# Nanobody substitutions against a rhodanese domain-containing protein

Target, a rhodanese domain-containing protein from Bacteroidota: MPDIFKNHGIQTHGILSLSPRETCELVKQGAYLIDLRDTDFSDYKAFDVVNVISLPIGVFDEHADKLDPENYYILADSSGLKSRLFAEKLREKGFGHVSSMSGGFVEWERDGMPVRVDVNERLSGSCACQLKPRERGRSEK

Starting nanobody (both chains numbered sequentially): EVQLVESGGGLVQAGESLRLSCAASGSISGIIQQGWYRQPPGKQREGVAAITSSGFIYYAESVKGRFAISKANAKNTVYLQMNSLRPEDTAVYYCKVKQILGKYWGQGTQVTVSS

All structures and changes in binding described here are computed predictions, not measurements.

## 1. F56Y+I100F+L101P

With F56Y+I100F+L101P, binding is expected to fall sharply relative to the starting nanobody, our initial reference. In the reference, CDR3 residue I100 forms a backbone-to-backbone hydrogen bond with target S54, and neighboring L101 rests against target I53 on the same strand. CDR2 residue F56 contacts target R136. The variant cannot be placed reliably. Proline may distort the backbone that meets the strand, although the other substitutions could also contribute.

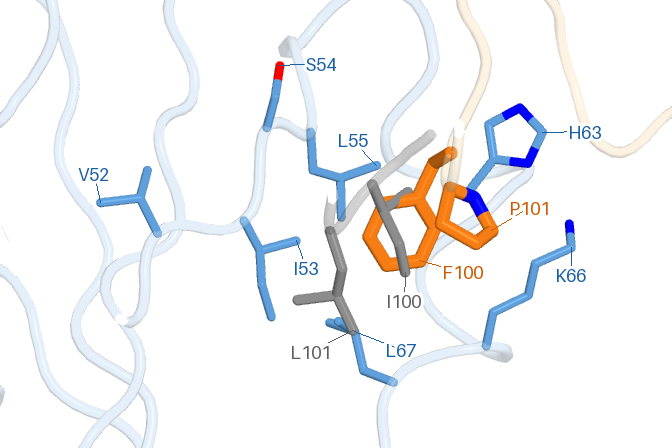
I100F+L101P near target I53, S54 and L55, with old side chains gray, new ones orange and target residues blue. Dashes in these pictures mark polar contacts in a single prediction; a bond that most other predictions lack is treated as absent in the text.

## 2. I31H+F56K

After I31H+F56K, predicted affinity is much lower. In CDR1, I31 only grazes target H63, whereas H31 makes a backbone hydrogen bond to it. In CDR2, K56 loses the phenylalanine's contact with target R136 and finds no lasting partner. The added bond does not rescue the pair, and neither substitution's effect is isolated.

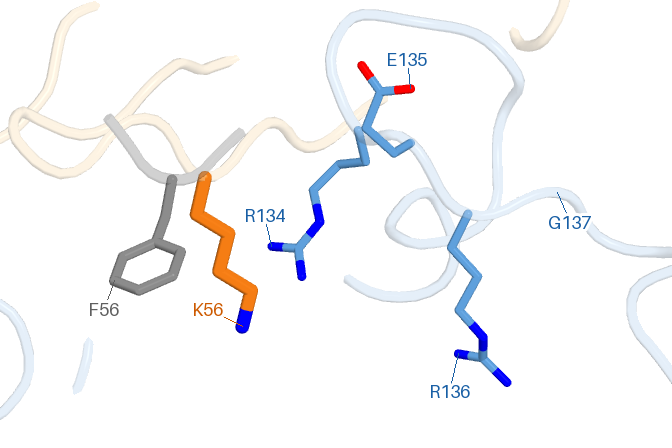
F56K beside target R134, E135 and R136.

## 3. I32Y+S53A

The I32Y+S53A variant is predicted to bind far less tightly than the reference. CDR1 residue I32 nestles among target S54, P56, V59 and H63, while CDR2 residue S53 hydrogen-bonds to target helix residues E62 and H63. The variant's binding position is uncertain. Tyrosine may be too bulky for the first site, and alanine lacks a hydroxyl for the second.

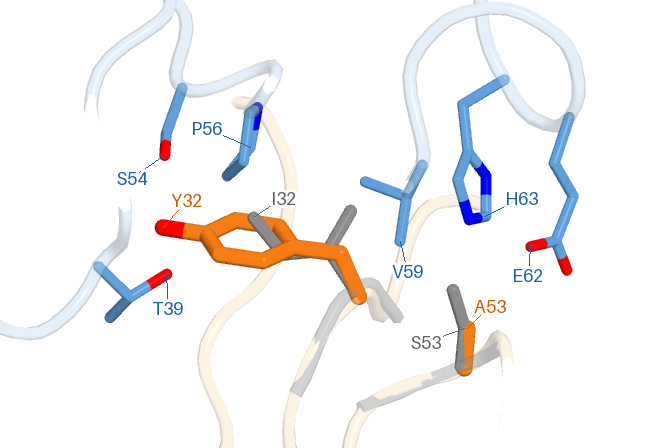
I32Y+S53A overlaid on the reference pose, with target P56, V59, E62 and H63.

## 4. Q33A+S53H

Applied to the reference, Q33A+S53H strongly disfavors modelled binding. CDR1 residue Q33 makes only marginal contact with target T39 and D40, so replacing binder S53, with its hydrogen bonds to target E62 and H63, seems the likelier cause. Histidine can hydrogen-bond too, but needs more room. No dependable complex emerges to check this.

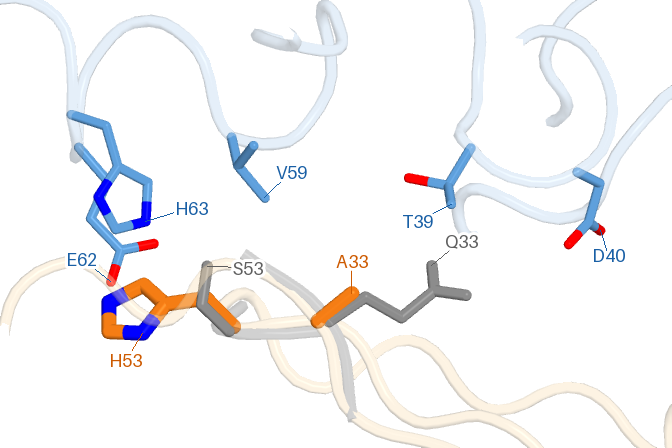
Q33A+S53H overlaid on the reference pose, with target T39, D40, E62 and H63.

## 5. S54A+Y58I+K96L

With S54A+Y58I+K96L, binding is expected to decrease greatly. CDR2 residues S54 and Y58 only skim the target, but CDR3 residue K96 forms salt bridges with target D43 and E121. Leucine cannot compensate those negative charges, a plausible reason why the variant finds no well-defined position.

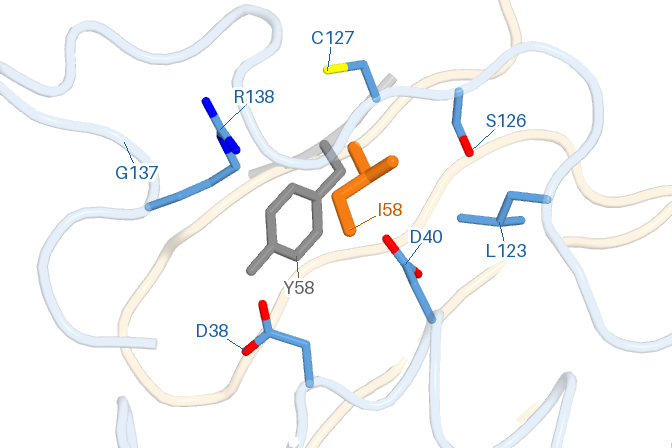
Y58I near target D38, D40 and L123.

## 6. S54D+I100D

After S54D+I100D, computed affinity is far lower. Binder S54 lies close to target G58, V59 and E62, where an aspartate could be repelled by the glutamate. Binder I100 bonds to target S54 through its backbone, which aspartate could also do, but a carboxylate seems ill suited to nearby target I53 and L55. Both ideas are inferences, since the variant's placement is unreliable.

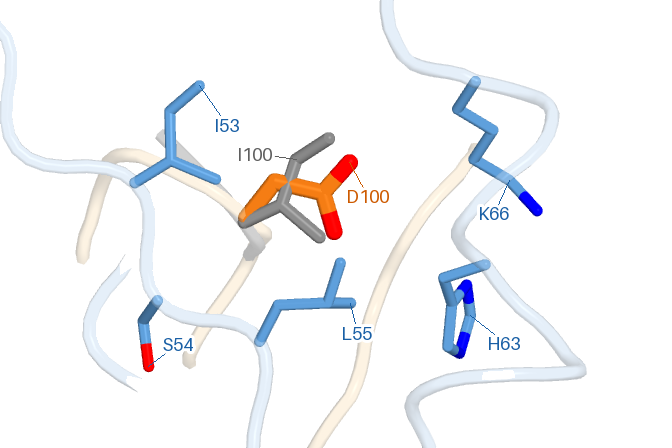
I100D overlaid on the reference pose, with target I53, S54 and L55.

## 7. Q33W+S54R+Y58Q

The Q33W+S54R+Y58Q variant is predicted to bind much more weakly. All three original residues sit just within reach of the target: binder Q33 by target T39 and D40, binder S54 by target G58, V59 and E62, and binder Y58 by target D38. No clear binding mode remains. Light contact need not mean spare room, and tryptophan or arginine may crowd the interface.

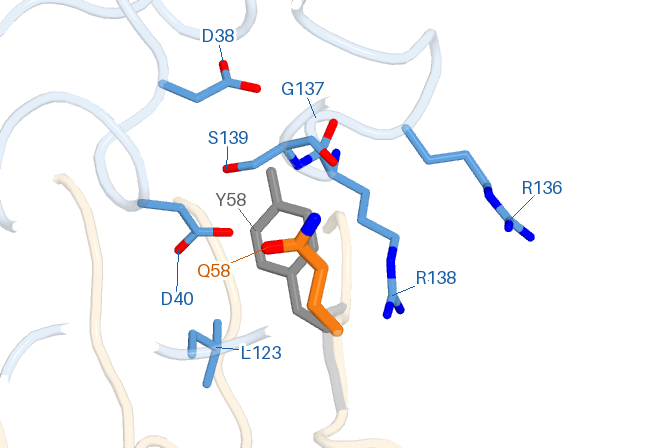
Y58Q overlaid on the reference pose, with target D38, D40 and L123.

## 8. S53L+S54W

In the prediction, S53L+S54W heavily disfavors binding. Two small CDR2 serines become bulky hydrophobic residues, and the nanobody has no settled orientation. Leucine cannot reproduce a hydroxyl's hydrogen bonds to target E62 and H63, and tryptophan may not fit beside target G58 and V59. The starting nanobody remains the reference.

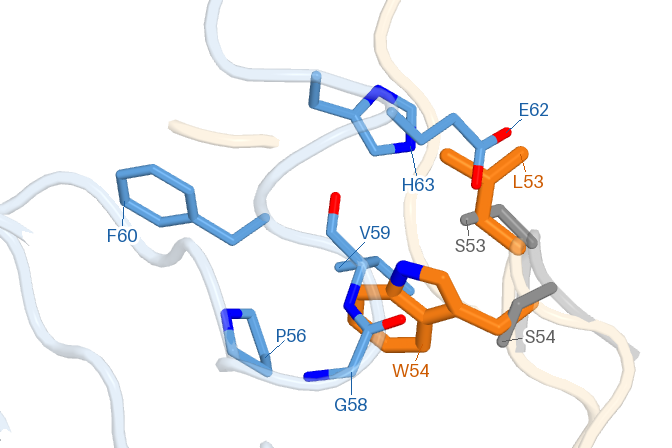
S53L+S54W overlaid on the reference pose, with target G58, V59, E62 and H63.

## 9. S54A+Y58K

With S54A+Y58K, binding is expected to increase. Binder A54 keeps the serine's glancing contact with target G58, V59 and E62. Where binder Y58 merely brushes target D38, K58 forms salt bridges with target D38 and D40 and lies against target K132.

A flexible, positive side chain suits this acidic pair and probably explains the gain, though it is not tested alone. S54A is tolerated here, which points toward Y58I or K96L as the problem in variant 5. Both substitutions carry forward into the new reference.

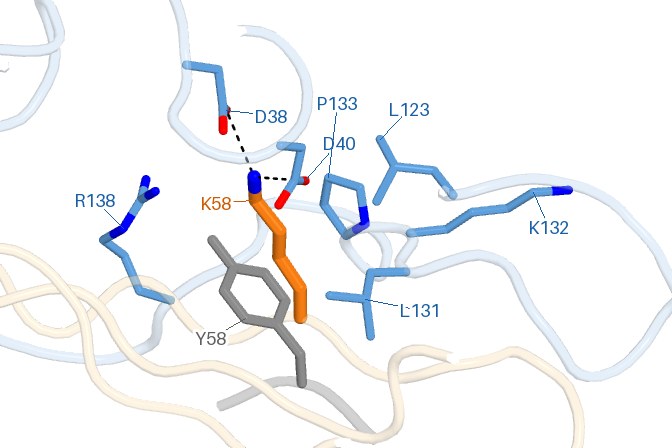
Y58K with target D38, D40 and K132.

## 10. G30L+T52V

After G30L+T52V, predicted affinity is much lower. CDR1 residue G30 just reaches target H63 and K66, and CDR2 residue T52 just reaches target V59. The variant has no trustworthy placement. Such faint contacts do not explain the loss, though altered loop shape is one possibility.

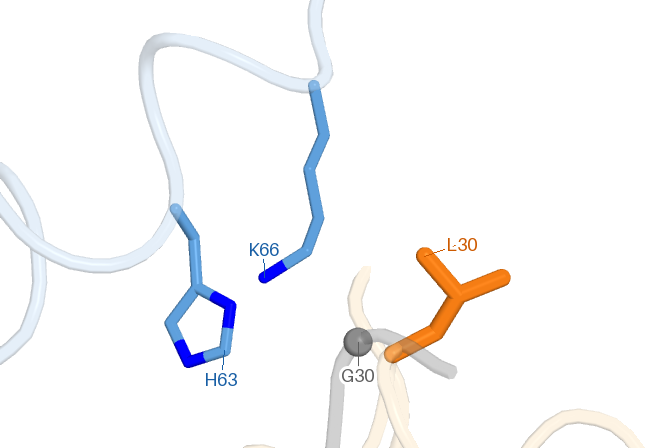
G30L near target H63 and K66.

## 11. I100L+L101F

The I100L+L101F variant is predicted to bind more tightly than the reference. In that reference, binder I100 leans on target L55 and bonds to the backbone of target S54. L100 keeps both interactions and adds contact with target I53, H63 and K66. Binder F101 retains the leucine's contact with target I53 and extends to target Y32.

Leucine's different branching and the larger aromatic ring appear to cover this largely nonpolar surface better. The nanobody also shifts on the target, so the gain may not be purely local. This variant becomes the reference.

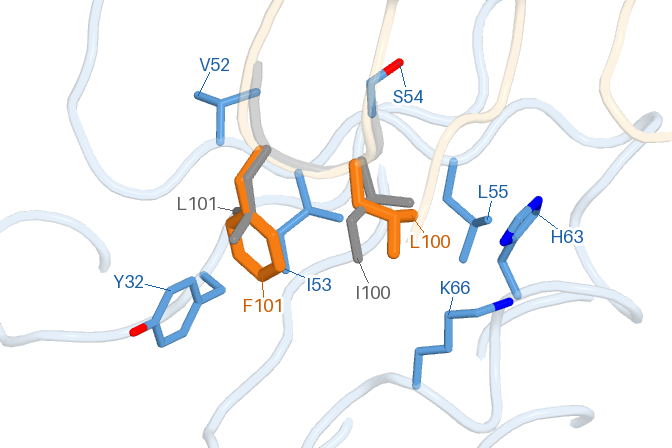
I100L+L101F with target Y32, I53, L55, H63 and K66.

## 12. I32M+Y59H+L100H

Applied to the reference, I32M+Y59H+L100H strongly disfavors computed binding. CDR2 residue Y59 has no consistent target partner, but binder I32 and L100 together cover target I53 through P56, along with target V59 and H63. A longer methionine or a polar histidine could spoil that fit. The variant's geometry is too uncertain to say which.

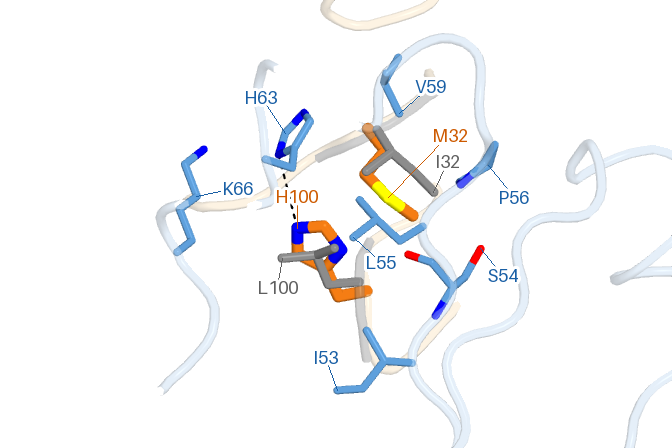
I32M+L100H with target I53, L55, P56, V59 and H63.

## 13. I32E+A50K+S53Y

With I32E+A50K+S53Y, binding is expected to drop steeply. Glutamate brings a charge to where binder I32 meets nonpolar target P56 and V59, and tyrosine replaces the serine bonded to target E62 and H63. CDR2 residue A50 has no persistent target contact, though lysine there could disturb the nanobody itself. No reliable complex is available to separate these possibilities.

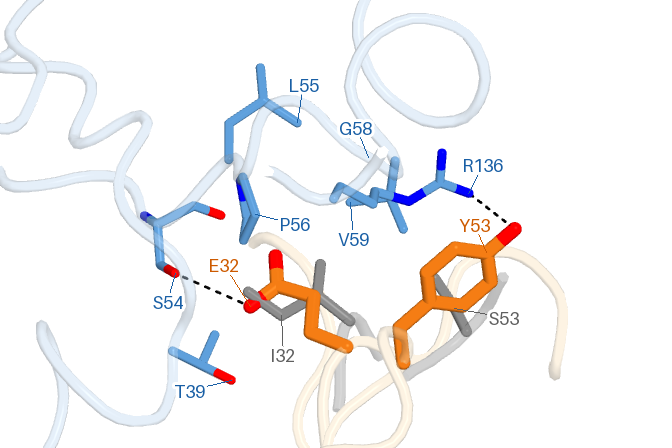
I32E+S53Y near target S54, P56, G58 and V59.

## 14. G30T+F56K+Q99L

After G30T+F56K+Q99L, predicted affinity is higher. The substituted residues' own contacts do not explain why. Like their predecessors, binder T30 only grazes target H63 and K66, and CDR3 residue L99 only grazes target S54. Binder K56 gives up a faint contact with target G58.

The differences appear elsewhere. Binder S29 gains a backbone hydrogen bond to target K66, binder Q33 settles against target T39, and framework G47 bonds backbone to backbone with target R122. Meanwhile, binder L100 loses contact with target K66, and binder K103 loses a salt bridge to target D118. A subtle adjustment of the loops may be responsible.

F56K also occurs in variant 2, so the loss there may reflect I31H or the different sequence background. All three substitutions join the reference.

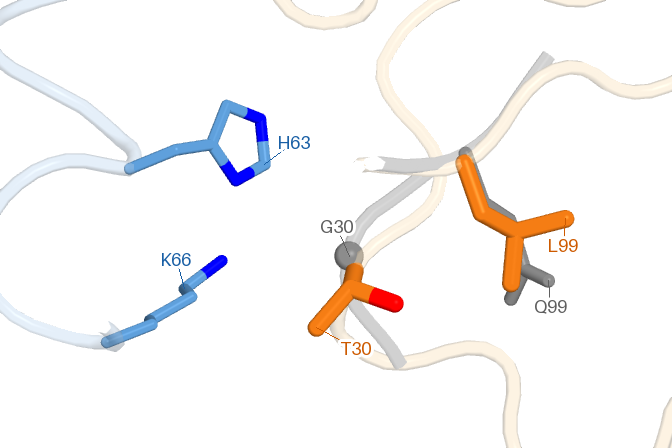
G30T+Q99L with target H63 and K66.

## 15. S53Y+L100D+F101L

The S53Y+L100D+F101L variant is predicted to bind far less tightly. Binder Y53 rests on target P56 and V59, giving up the serine's hydrogen bonds to target E62 and H63. Binder D100 keeps the backbone bond to target S54 but loses the packing against target I53, L55 and H63. Binder L101 scarcely reaches target I53, whereas F101 covers target Y32, N51 and I53.

The nanobody moves, and its I32 parts from target S54 and H63. New contacts from binder T30 to target H63 and from binder K58 to target L131 do not compensate. Keeping the backbone bond appears insufficient when so many side-chain interactions disappear.

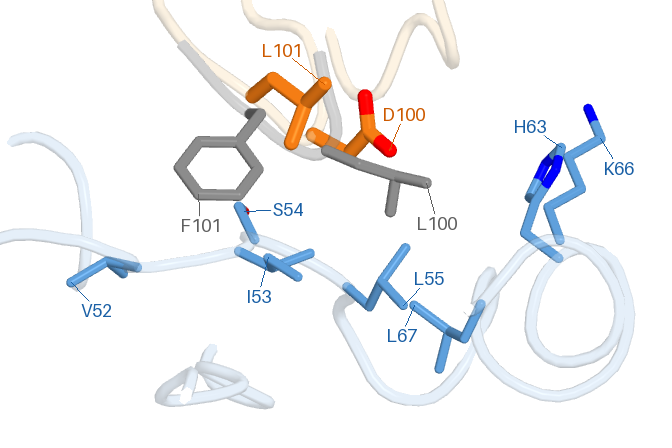
L100D+F101L with target I53, S54, L55 and H63.

## 16. S53A+F101N

Applied to the reference, S53A+F101N is expected to disfavor binding strongly. Binder A53 stays near target E62 and H63 but no longer hydrogen-bonds to them. Binder N101 loses the ring's contacts with target Y32, N51 and I53 and only brushes target V52. Binder K98 gains contact with target T39, while binder R45 and L100 lose target N120 and H63, respectively. The missing hydroxyl and the missing ring are both plausible causes, and neither substitution is kept.

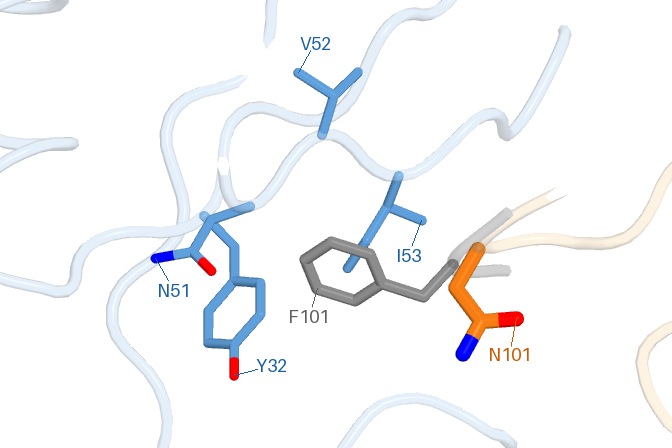
F101N with target Y32, N51, V52 and I53.

## Final design and target preferences

The best design is variant 14, which carries G30T+S54A+F56K+Y58K+Q99L+I100L+L101F. Its predicted binding is far better than that of the starting nanobody, and its interface is modelled with confidence.

Final sequence: EVQLVESGGGLVQAGESLRLSCAASGSISTIIQQGWYRQPPGKQREGVAAITSAGKIKYAESVKGRFAISKANAKNTVYLQMNSLRPEDTAVYYCKVKLLFGKYWGQGTQVTVSS

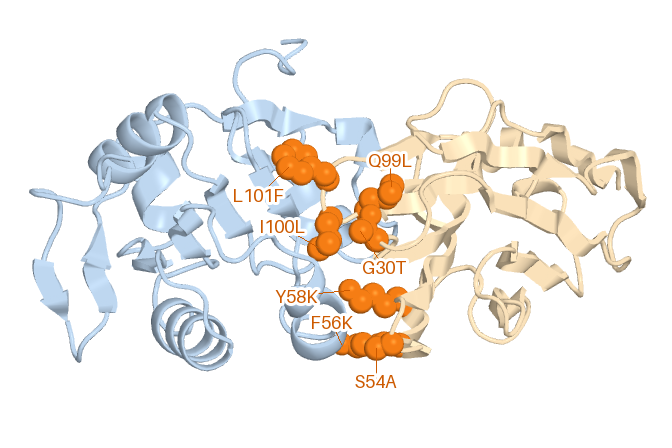
The final complex, with the target pale blue, the nanobody pale orange and side chains that differ from the start as orange spheres.

The predictions favor positive side chains opposite the target's acidic patches. Binder K58 pairs with target D38 and D40, binder K96 and K98 with target D43, and binder K96 and K103 with target E121. Framework Y37 and W105 also engage target E121, while framework R45, G47 and A60 meet target N120, R122 and S124, respectively.

Around the target's I53 strand and the loop that follows, they favor hydrophobic residues: isoleucine at binder position 32, leucine at 100 with its backbone bonded to target S54, and phenylalanine at 101. Binder position 53 appears to need a small hydroxyl for target E62 and H63. Every variant replacing that serine fares much worse, although each also changes something else.

The predictions argue against charged or polar residues at the hydrophobic sites, proline at binder position 101, bulky residues at binder positions 53 and 54, and removal of the charge on binder K96. Because all substitutions come in groups, these preferences for single positions remain inferences.